# Fitting a nanobody to a hydrophobic strand on a bacterial nucleotidyltransferase

The site on this bacterial nucleotidyltransferase poses a mixed chemical problem. It centres on a β-strand with greasy side chains and a polar backbone, flanked by helices and lysines. A binder has to cover the nonpolar surface while compensating any polar groups it takes away from water.

Target sequence: MKTDKSINQFGLRESDLAYIVKTLSRFDTIDKAIIFGSRAKGTYRNGSDVDIAIKGTIDLKTIAKLSYLLNQESFMPYKFDIVNYSKTQHGDLKEHIDRVGILIYDKNILQSA

Starting nanobody (VHH): QLQLVESGGGLVQAGGSLRLSCTASGSTYSMGWFRQGPGKEREFVAYILNDPGLIYYADSVKGRFTISRDNAKNTLYLQMNSLKSEDTAVYYCAAARGLLDDEFVWGKGTRVTVSS

Predicted structure:
């Protein structure tokens, strides 16, 4: 469903989610992106971070560039925290993402069209 | 073992409509439709990426096809309107069992033939 001003399940405007997905798609090395944390659980408040895990062939340049594009170049009113899912050595964080994470981008689906 | 069973395919005149169904034997994380036309590779049609789903369409079907899902019935639908001859294909239901699964479970497909 598309609405001009609707807030989605993550507490984001639908147009902002679309912008995030489009930004992710600019990186050939990002295979999947998952929102986790309070916005995935529906327990967010005003000012909550937008926690995004990315999976793929991810290096620190990719993390830095994506974070810059979302936090600094966009005019979105959110603070983004970007983590590399594949480099998460802590089983607790990985299990949290696996349990509550919500997929927002999948290159294999969206780029096959 | 997750199984997907498609139905609703058939012969239809150009400009007509068809509704495809796909019933899953168990829980799925995401579901969608792909198709393979004569002499072509399988291509993406529409997908519900999660629940309550983010919905994506191939450009070629936007505005004509509508994907929907009834979780109580474990059933995925594809409403196809304004059908064109290039929509002729075998339509496959696909599902992922989990958030990060890269392998789809596939149905056997249902044939759609659009005659002019």
């Amino acid at each position: 469903m598309k609405t001009d001003k609707s807030i989605n399940q993550f507490g984001l405007r639908e147009s902002d989610l679309a912008y995030i997905v489009k930004t992710l798609s600019r990186f050939d090395t990002i295979d999947k992106a998952i929102i986790f944390g309070s916005r995935a659980k529906g327990t967010y408040r005003n000012g909550s971070d937008v926690d995004i895990a990315i999976k793929g062939t991810i290096d620190l340049k990719t993390i830095a560039k994506l974070s810059y594009l979302l936090n600094q170049e966009s005019f979105m009113p959110y603070k983004f925290d970007i983590v590399n899912y594949s480099k998460t050595q802590h089983g607790d964080l990985k299990e949290h993402i696996d349990r509550v994470g919500i997929l927002i981008y999948d290159k294999n689906i969206l780029q096959s069209a | 073992q997750l199984q997907l069973v498609e139905s609703g395919g058939g012969l239809v005149q150009a400009g007509g409509s068809l509704r495809l169904s796909c019933t899953a034997s168990g829980s799925t994380y995401s579901m969608g439709w792909f198709r393979q036309g004569p002499g072509k590779e399988r291509e993406f049609v529409a997908y519900i990426l999660n629940d309550p789903g983010l919905i994506y369409y191939a450009d070629s079907v936007k505005g004509r096809f509508t994907i929907s899902r009834d979780n109580a019935k474990n059933t995925l639908y594809l409403q196809m309107n304004s059908l064109k001859s290039e929509d002729t294909a075998v339509y496959y239901c696909a599902a992922a069992r989990g958030l990060l699964d890269d392998e789809f479970v596939w149905g056997k497909g249902t044939r759609v033939t659009v005659s002019s």

Numbering runs sequentially along each chain and follows no antibody scheme. All structures and binding outcomes here are computed predictions, not measurements.

In the starting model, the nanobody meets the target's I102, L103 and I104 with Y29 from CDR1, several residues in and around CDR2, and L99 from CDR3. Its F44, Y47 and F104 gather around target I109 on the adjoining helix. Each trial makes a substitution in the current lead, meaning the best nanobody so far, and is judged against it.

## Trial 1: P52V

The modeled complex suggests that P52V, in CDR2, tightens binding greatly versus the starting design. Proline touches only target Q9, whereas valine keeps that contact and also reaches I102 on the target strand. Binder L100 loses touch with target I34. The added hydrophobic contact may explain the gain, as may freeing the backbone from the proline ring. V52 is carried forward.

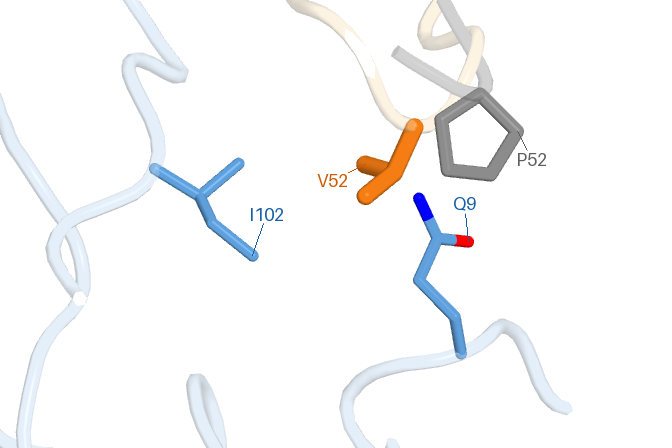
P52V beside target Q9 and I102, with the old side chain in gray, the new one in orange and target residues in blue. Each close-up shows one of several predicted models, with close polar atoms joined by dashes; the text goes by what most predictions agree on, which may be fewer bonds.

## Trial 2: Y56A

Incorporating Y56A, at the far edge of CDR2, is predicted to reduce affinity. Tyrosine hydrogen-bonds to the backbone of target I104 and leans on target L110, while alanine only grazes L110. Binder L100 and D102 pick up polar contacts with target K55, but these apparently cannot replace the ring and its hydroxyl. Y56 stays.

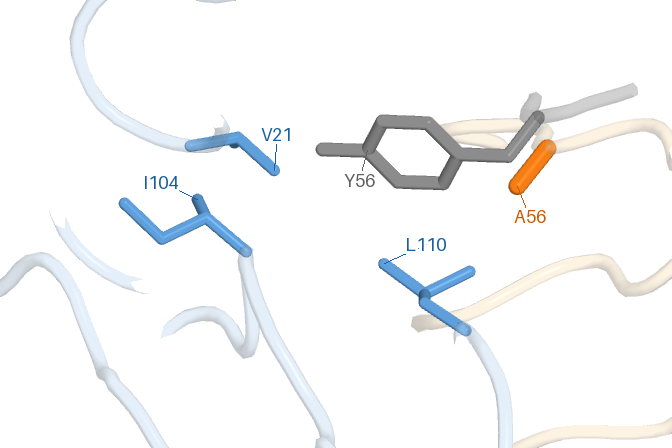
Y56A with target V21, I104 and L110.

## Trial 3: L99V

Against the target, L99V makes for a worse predicted binder. This CDR3 leucine spans target I34, D98, G101, I102 and L103, of which valine retains just L103. Being shorter and branched close to the backbone, valine probably lacks the reach for this patch. Binder L100 regains target I34, and both it and binder D102 engage target K55, yet the current lead keeps L99.

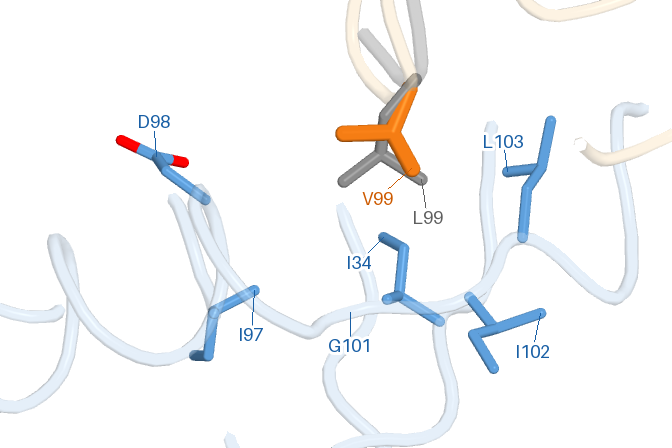
L99V among target I34, D98, G101, I102 and L103.

## Trial 4: L54E

Modeling suggests that L54E loosens binding sharply versus the current lead. In CDR2, L54 lies against target L17 and I104, bridging a helix and the strand. The glutamate variant cannot be placed on the target with confidence, so its contacts are unknown. A reasonable inference is that a carboxylate is costly to bury between hydrocarbon side chains. The substitution is dropped.

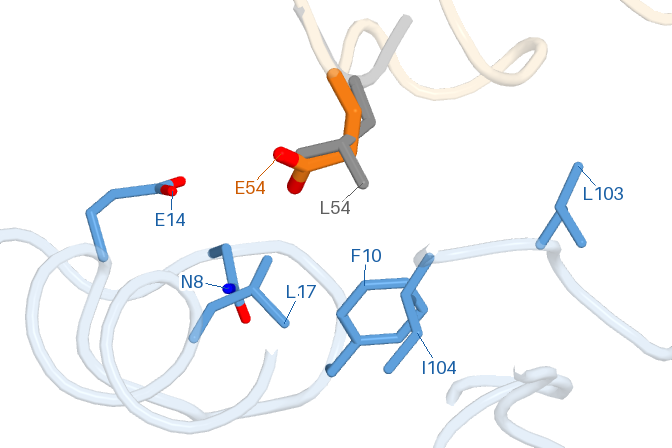
L54E with target F10, E14, L17 and I104.

## Trial 5: N50W

Introducing N50W is expected to reduce affinity severely. This CDR2 asparagine rests on target I102 and hydrogen-bonds to the backbone of target L103. With tryptophan, the model finds no reliable binding arrangement. The indole is plausibly too large for a spot where a compact amide meets the strand, so N50 remains.

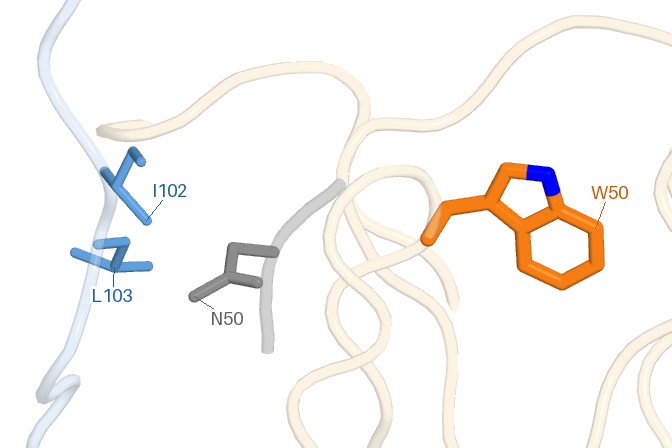
N50W, with the variant laid onto the earlier design's pose, near target I102 and L103.

## Trial 6: Y56L

Y56L makes for a worse binder in the prediction. Leucine only brushes target I109 and L110, and it cannot reproduce tyrosine's hydrogen bond to the target I104 backbone. As with alanine, CDR3 gains contacts with target K55 while binder L49 loses target Y105. Together, the two variants suggest that this position needs tyrosine's length and hydroxyl more than general greasiness. Y56 is retained.

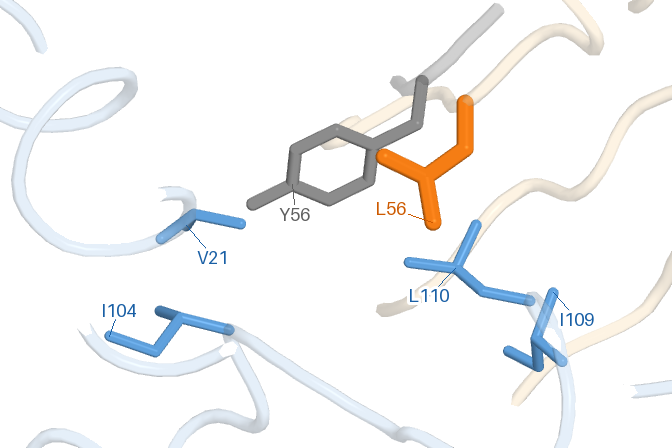
Y56L alongside target V21, I104, I109 and L110.

## Trial 7: L99M

The modeled complex indicates that L99M tightens binding relative to the current lead. Methionine keeps leucine's contacts with target I34, G101 and I102 but gives up target D98 and L103, so the contacts alone do not explain the improvement. Its flexible, unbranched chain may settle into the patch with less strain while supplying the reach that valine lacks. M99 joins V52 in the current lead.

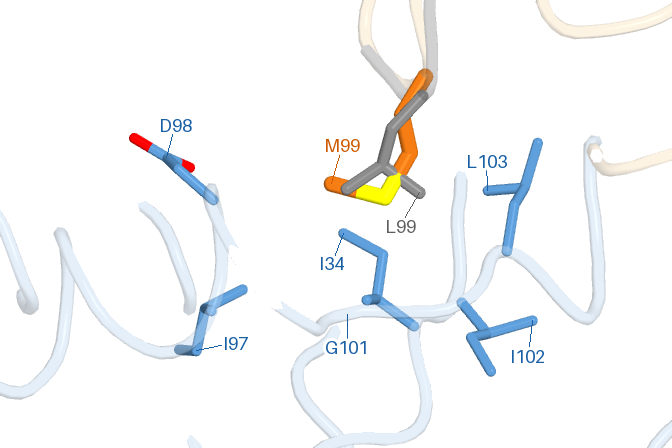
L99M among target I34, D98, G101, I102 and L103.

## Trial 8: Y29E

Putting Y29E into CDR1 is predicted to cut affinity steeply. Tyrosine both covers target L103 and hydrogen-bonds to its backbone, whereas glutamate holds no lasting contact. Binder F34 and L49 also lose target I109 and Y105, respectively. A carboxylate offers neither a broad nonpolar face nor a hydrogen-bond donor, which likely makes it a poor match here. Y29 stays.

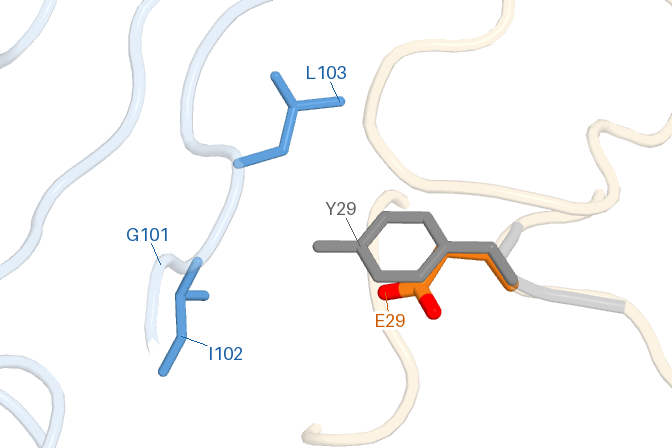
Y29E next to target G101, I102 and L103.

## Trial 9: N50M

Against this target, N50M yields a weaker modeled binder. Methionine keeps neither asparagine's contact with target I102 nor its hydrogen bond to target L103. Next door, binder L49 lets go of target L103, I104 and Y105, although binder L54 gains target F10 and binder Y56 settles onto target I104. The amide seems to help seat this stretch of CDR2 on the strand, and it is kept.

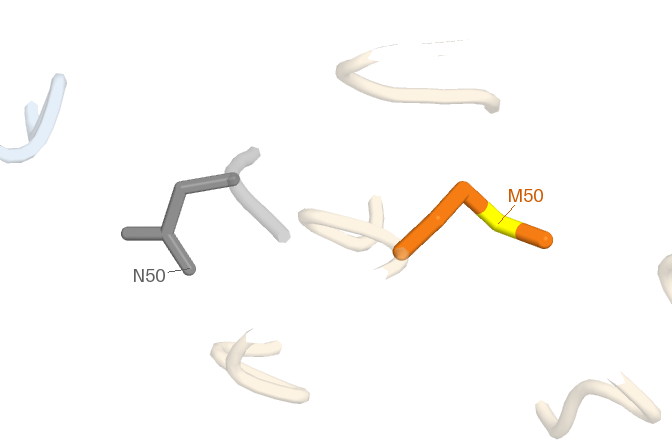
N50M, with the old binder laid onto the new pose and no target residue close enough to be drawn.

## Trial 10: L54M

The model suggests that L54M leaves binding about where it is in the current lead. Methionine preserves leucine's contacts with target L17 and I104 and adds target F10. Meanwhile, binder F34, F44 and L49 lose target I109, L110 and Y105, respectively, so gains and losses may cancel. Set beside the glutamate result, this implies that nonpolar character matters more here than exact shape. The current lead keeps L54.

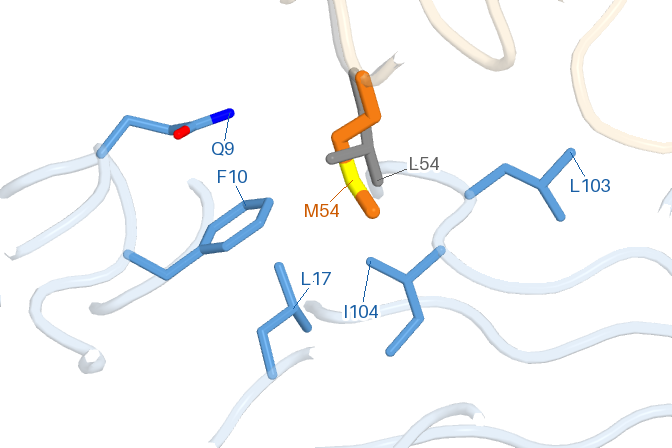
L54M with target F10, L17 and I104.

## Trial 11: L49W

Incorporating L49W is expected to lower affinity drastically. This CDR2 leucine lies along target L103, I104 and Y105. Tryptophan instead touches target L103 and I109 and forms its own hydrogen bond to the L103 backbone, while binder N50 loses both its bond there and its contact with target I102. The large ring appears to gain its interactions at a neighbor's expense. L49 remains.

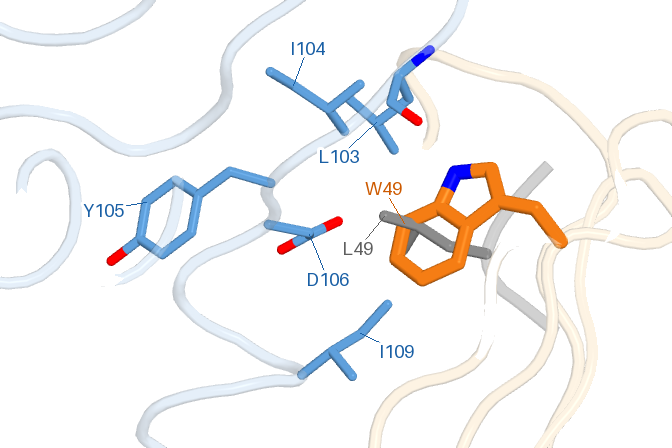
L49W beside target L103, I104, Y105 and I109.

## Trial 12: N50G

N50G makes for a far worse predicted binder. With no side chain, glycine forfeits the hydrogen bond to target L103 and the contact with target I102. The losses spread, with binder V52, L49 and F34 leaving target I102, Y105 and I109, respectively, though binder L54 gains target F10. Extra loop flexibility may compound the missing amide. The substitution is not kept.

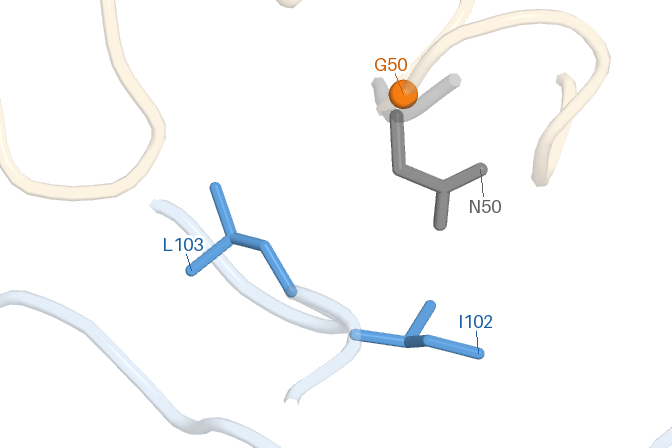
N50G near target I102 and L103.

## Trial 13: Y29F

The modeled complex suggests that Y29F loosens binding versus the current lead. Phenylalanine still covers target L103, but without the hydroxyl it cannot bond to that residue's backbone. Binder N50 and V52 also slip off target I102, and binder M99 off target G101. Since only the hydroxyl is removed, its hydrogen bond probably helps position the surrounding loops as well. Y29 is retained.

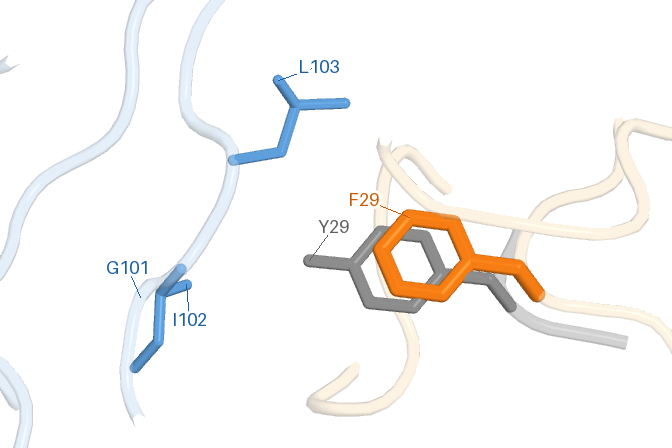
Y29F next to target G101, I102 and L103.

## Trial 14: M99Y

Introducing M99Y is predicted to reduce affinity heavily. Methionine sits against target I34, G101 and I102. Tyrosine keeps I34, trades the others for target L103, and gains a backbone-mediated hydrogen bond with target K32. The rigid ring likely cannot follow the surface as methionine does, and the new bond seems poor compensation. M99 stays.

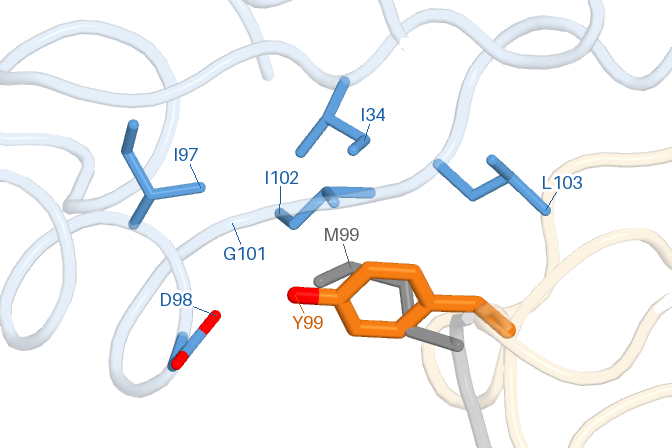
M99Y among target I34, G101, I102 and L103.

## Trial 15: L49Y

Against the target, L49Y gives a much worse binder in the model. Of leucine's contacts with target L103, I104 and Y105, tyrosine retains only L103. Binder L54 picks up target F10, but binder N50 again loses target I102 and its hydrogen bond to target L103. The echo of L49W suggests that aromatic bulk here pries N50 away from the strand. L49 is kept.

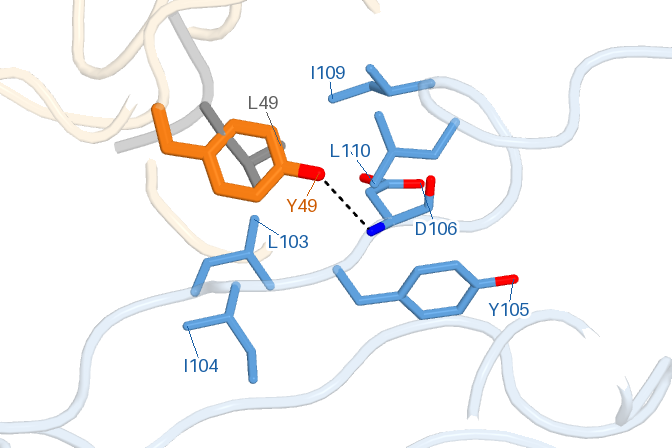
L49Y beside target L103, I104, Y105 and I109.

## Trial 16: D102S

Modeling indicates that D102S, in CDR3, does not appreciably change binding. Aspartate forms a salt bridge with target K32, whereas serine merely skims target N108. Salt bridges near solvent often contribute little net energy because water already stabilizes both charges, and that may be the case here. The current lead keeps D102.

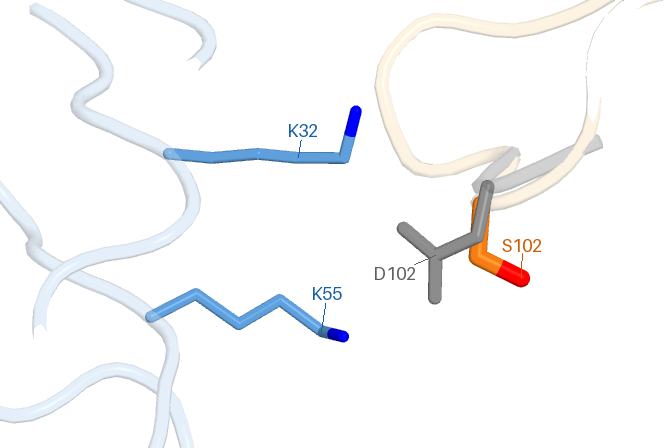
D102S with target K32 and K55.

## Trial 17: F104L

Incorporating F104L, late in CDR3, is expected to boost affinity. Phenylalanine and leucine both rest against target I109, so the contact changes lie elsewhere. Binder D102 switches its salt bridge from target K32 to K55, and binder F44 leaves target I109. The smaller side chain may let CDR3 settle more comfortably, though the contacts do not establish a cause. L104 is carried forward with V52 and M99.

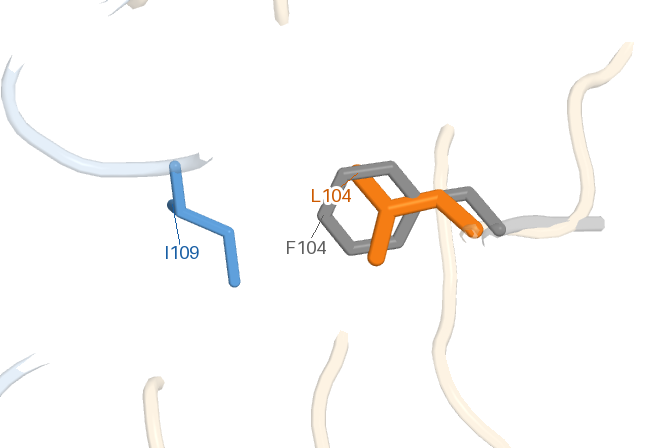
F104L against target I109.

## Trial 18: M99Y

M99Y, now in the nanobody carrying L104, makes for a far worse predicted binder. Tyrosine keeps methionine's contacts with target I34 and G101 and hydrogen-bonds to the backbone of target I97, but loses target I102. In both backgrounds, then, tyrosine gains a hydrogen bond and gives up I102, which points to a mismatch in shape. M99 remains.

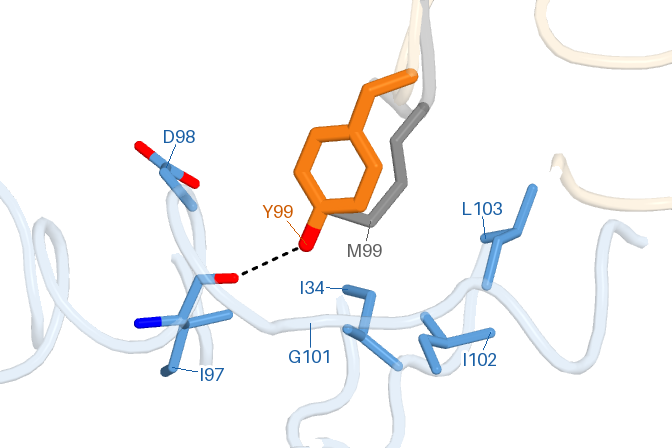
M99Y among target I34, I97, G101 and I102.

## Trial 19: Y29R

The modeled complex suggests that Y29R loosens binding relative to the current lead. Tyrosine's nonpolar contact and backbone hydrogen bond with target L103 both disappear, and arginine finds no stable partner. Arginine can donate hydrogen bonds, so the likely lesson is that the donor works best held in place by a ring that also covers L103. Y29 stays.

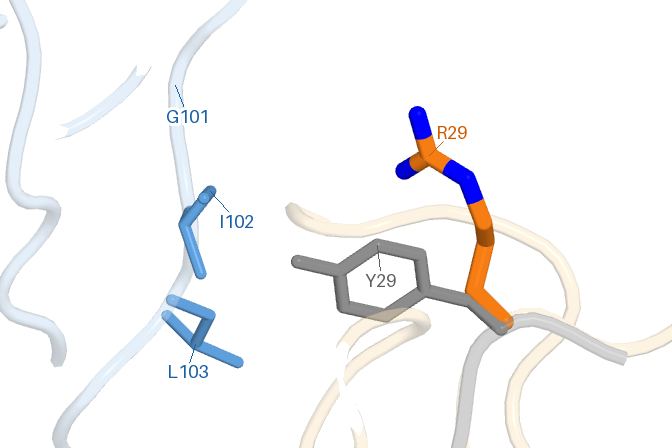
Y29R next to target G101, I102 and L103.

## The resulting design: P52V/L99M/F104L

The best design of the series is P52V/L99M/F104L. It is predicted to bind far better than the starting nanobody, and its interface is modeled with confidence.

Final sequence: QLQLVESGGGLVQAGGSLRLSCTASGSTYSMGWFRQGPGKEREFVAYILNDVGLIYYADSVKGRFTISRDNAKNTLYLQMNSLKSEDTAVYYCAAARGMLDDELVWGKGTRVTVSS

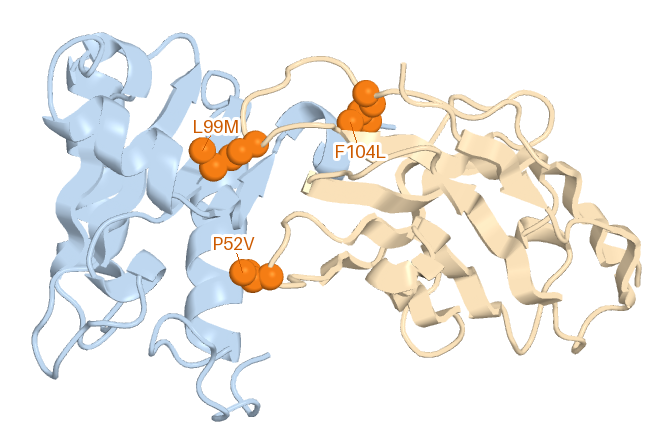
The whole final complex, with the target in pale blue, the binder in pale orange and the side chains changed by P52V/L99M/F104L as orange spheres.

## What this target wants from a binder

The predictions favor a binder that hydrogen-bonds to the target strand's backbone while covering its hydrophobic side chains. Binder Y29 and N50 serve the backbone at target L103, and binder Y56 does so at target I104. Every replacement tried at these positions weakens predicted binding, even the conservative Y29F.

Around those anchors, the models prefer moderately sized, nonaromatic hydrophobic residues. On the binder, that means leucine at 49 along the strand, valine at 52 against target I102, and leucine or methionine at 54 between target L17 and I104. It also means methionine at 99 across target I34, G101 and I102, and leucine at 104 against target I109. The salt bridge from binder D102 to target K32 looks dispensable, though its later pairing with target K55 is untested.

The predictions argue against negative charge at binder positions 29 and 54, shorter side chains at 50, 56 and 99, and large aromatics at 49, 50 and 99. Judge any new contact by what it displaces, since an added hydrogen bond can come with much weaker predicted binding when the existing fit along the strand is disturbed.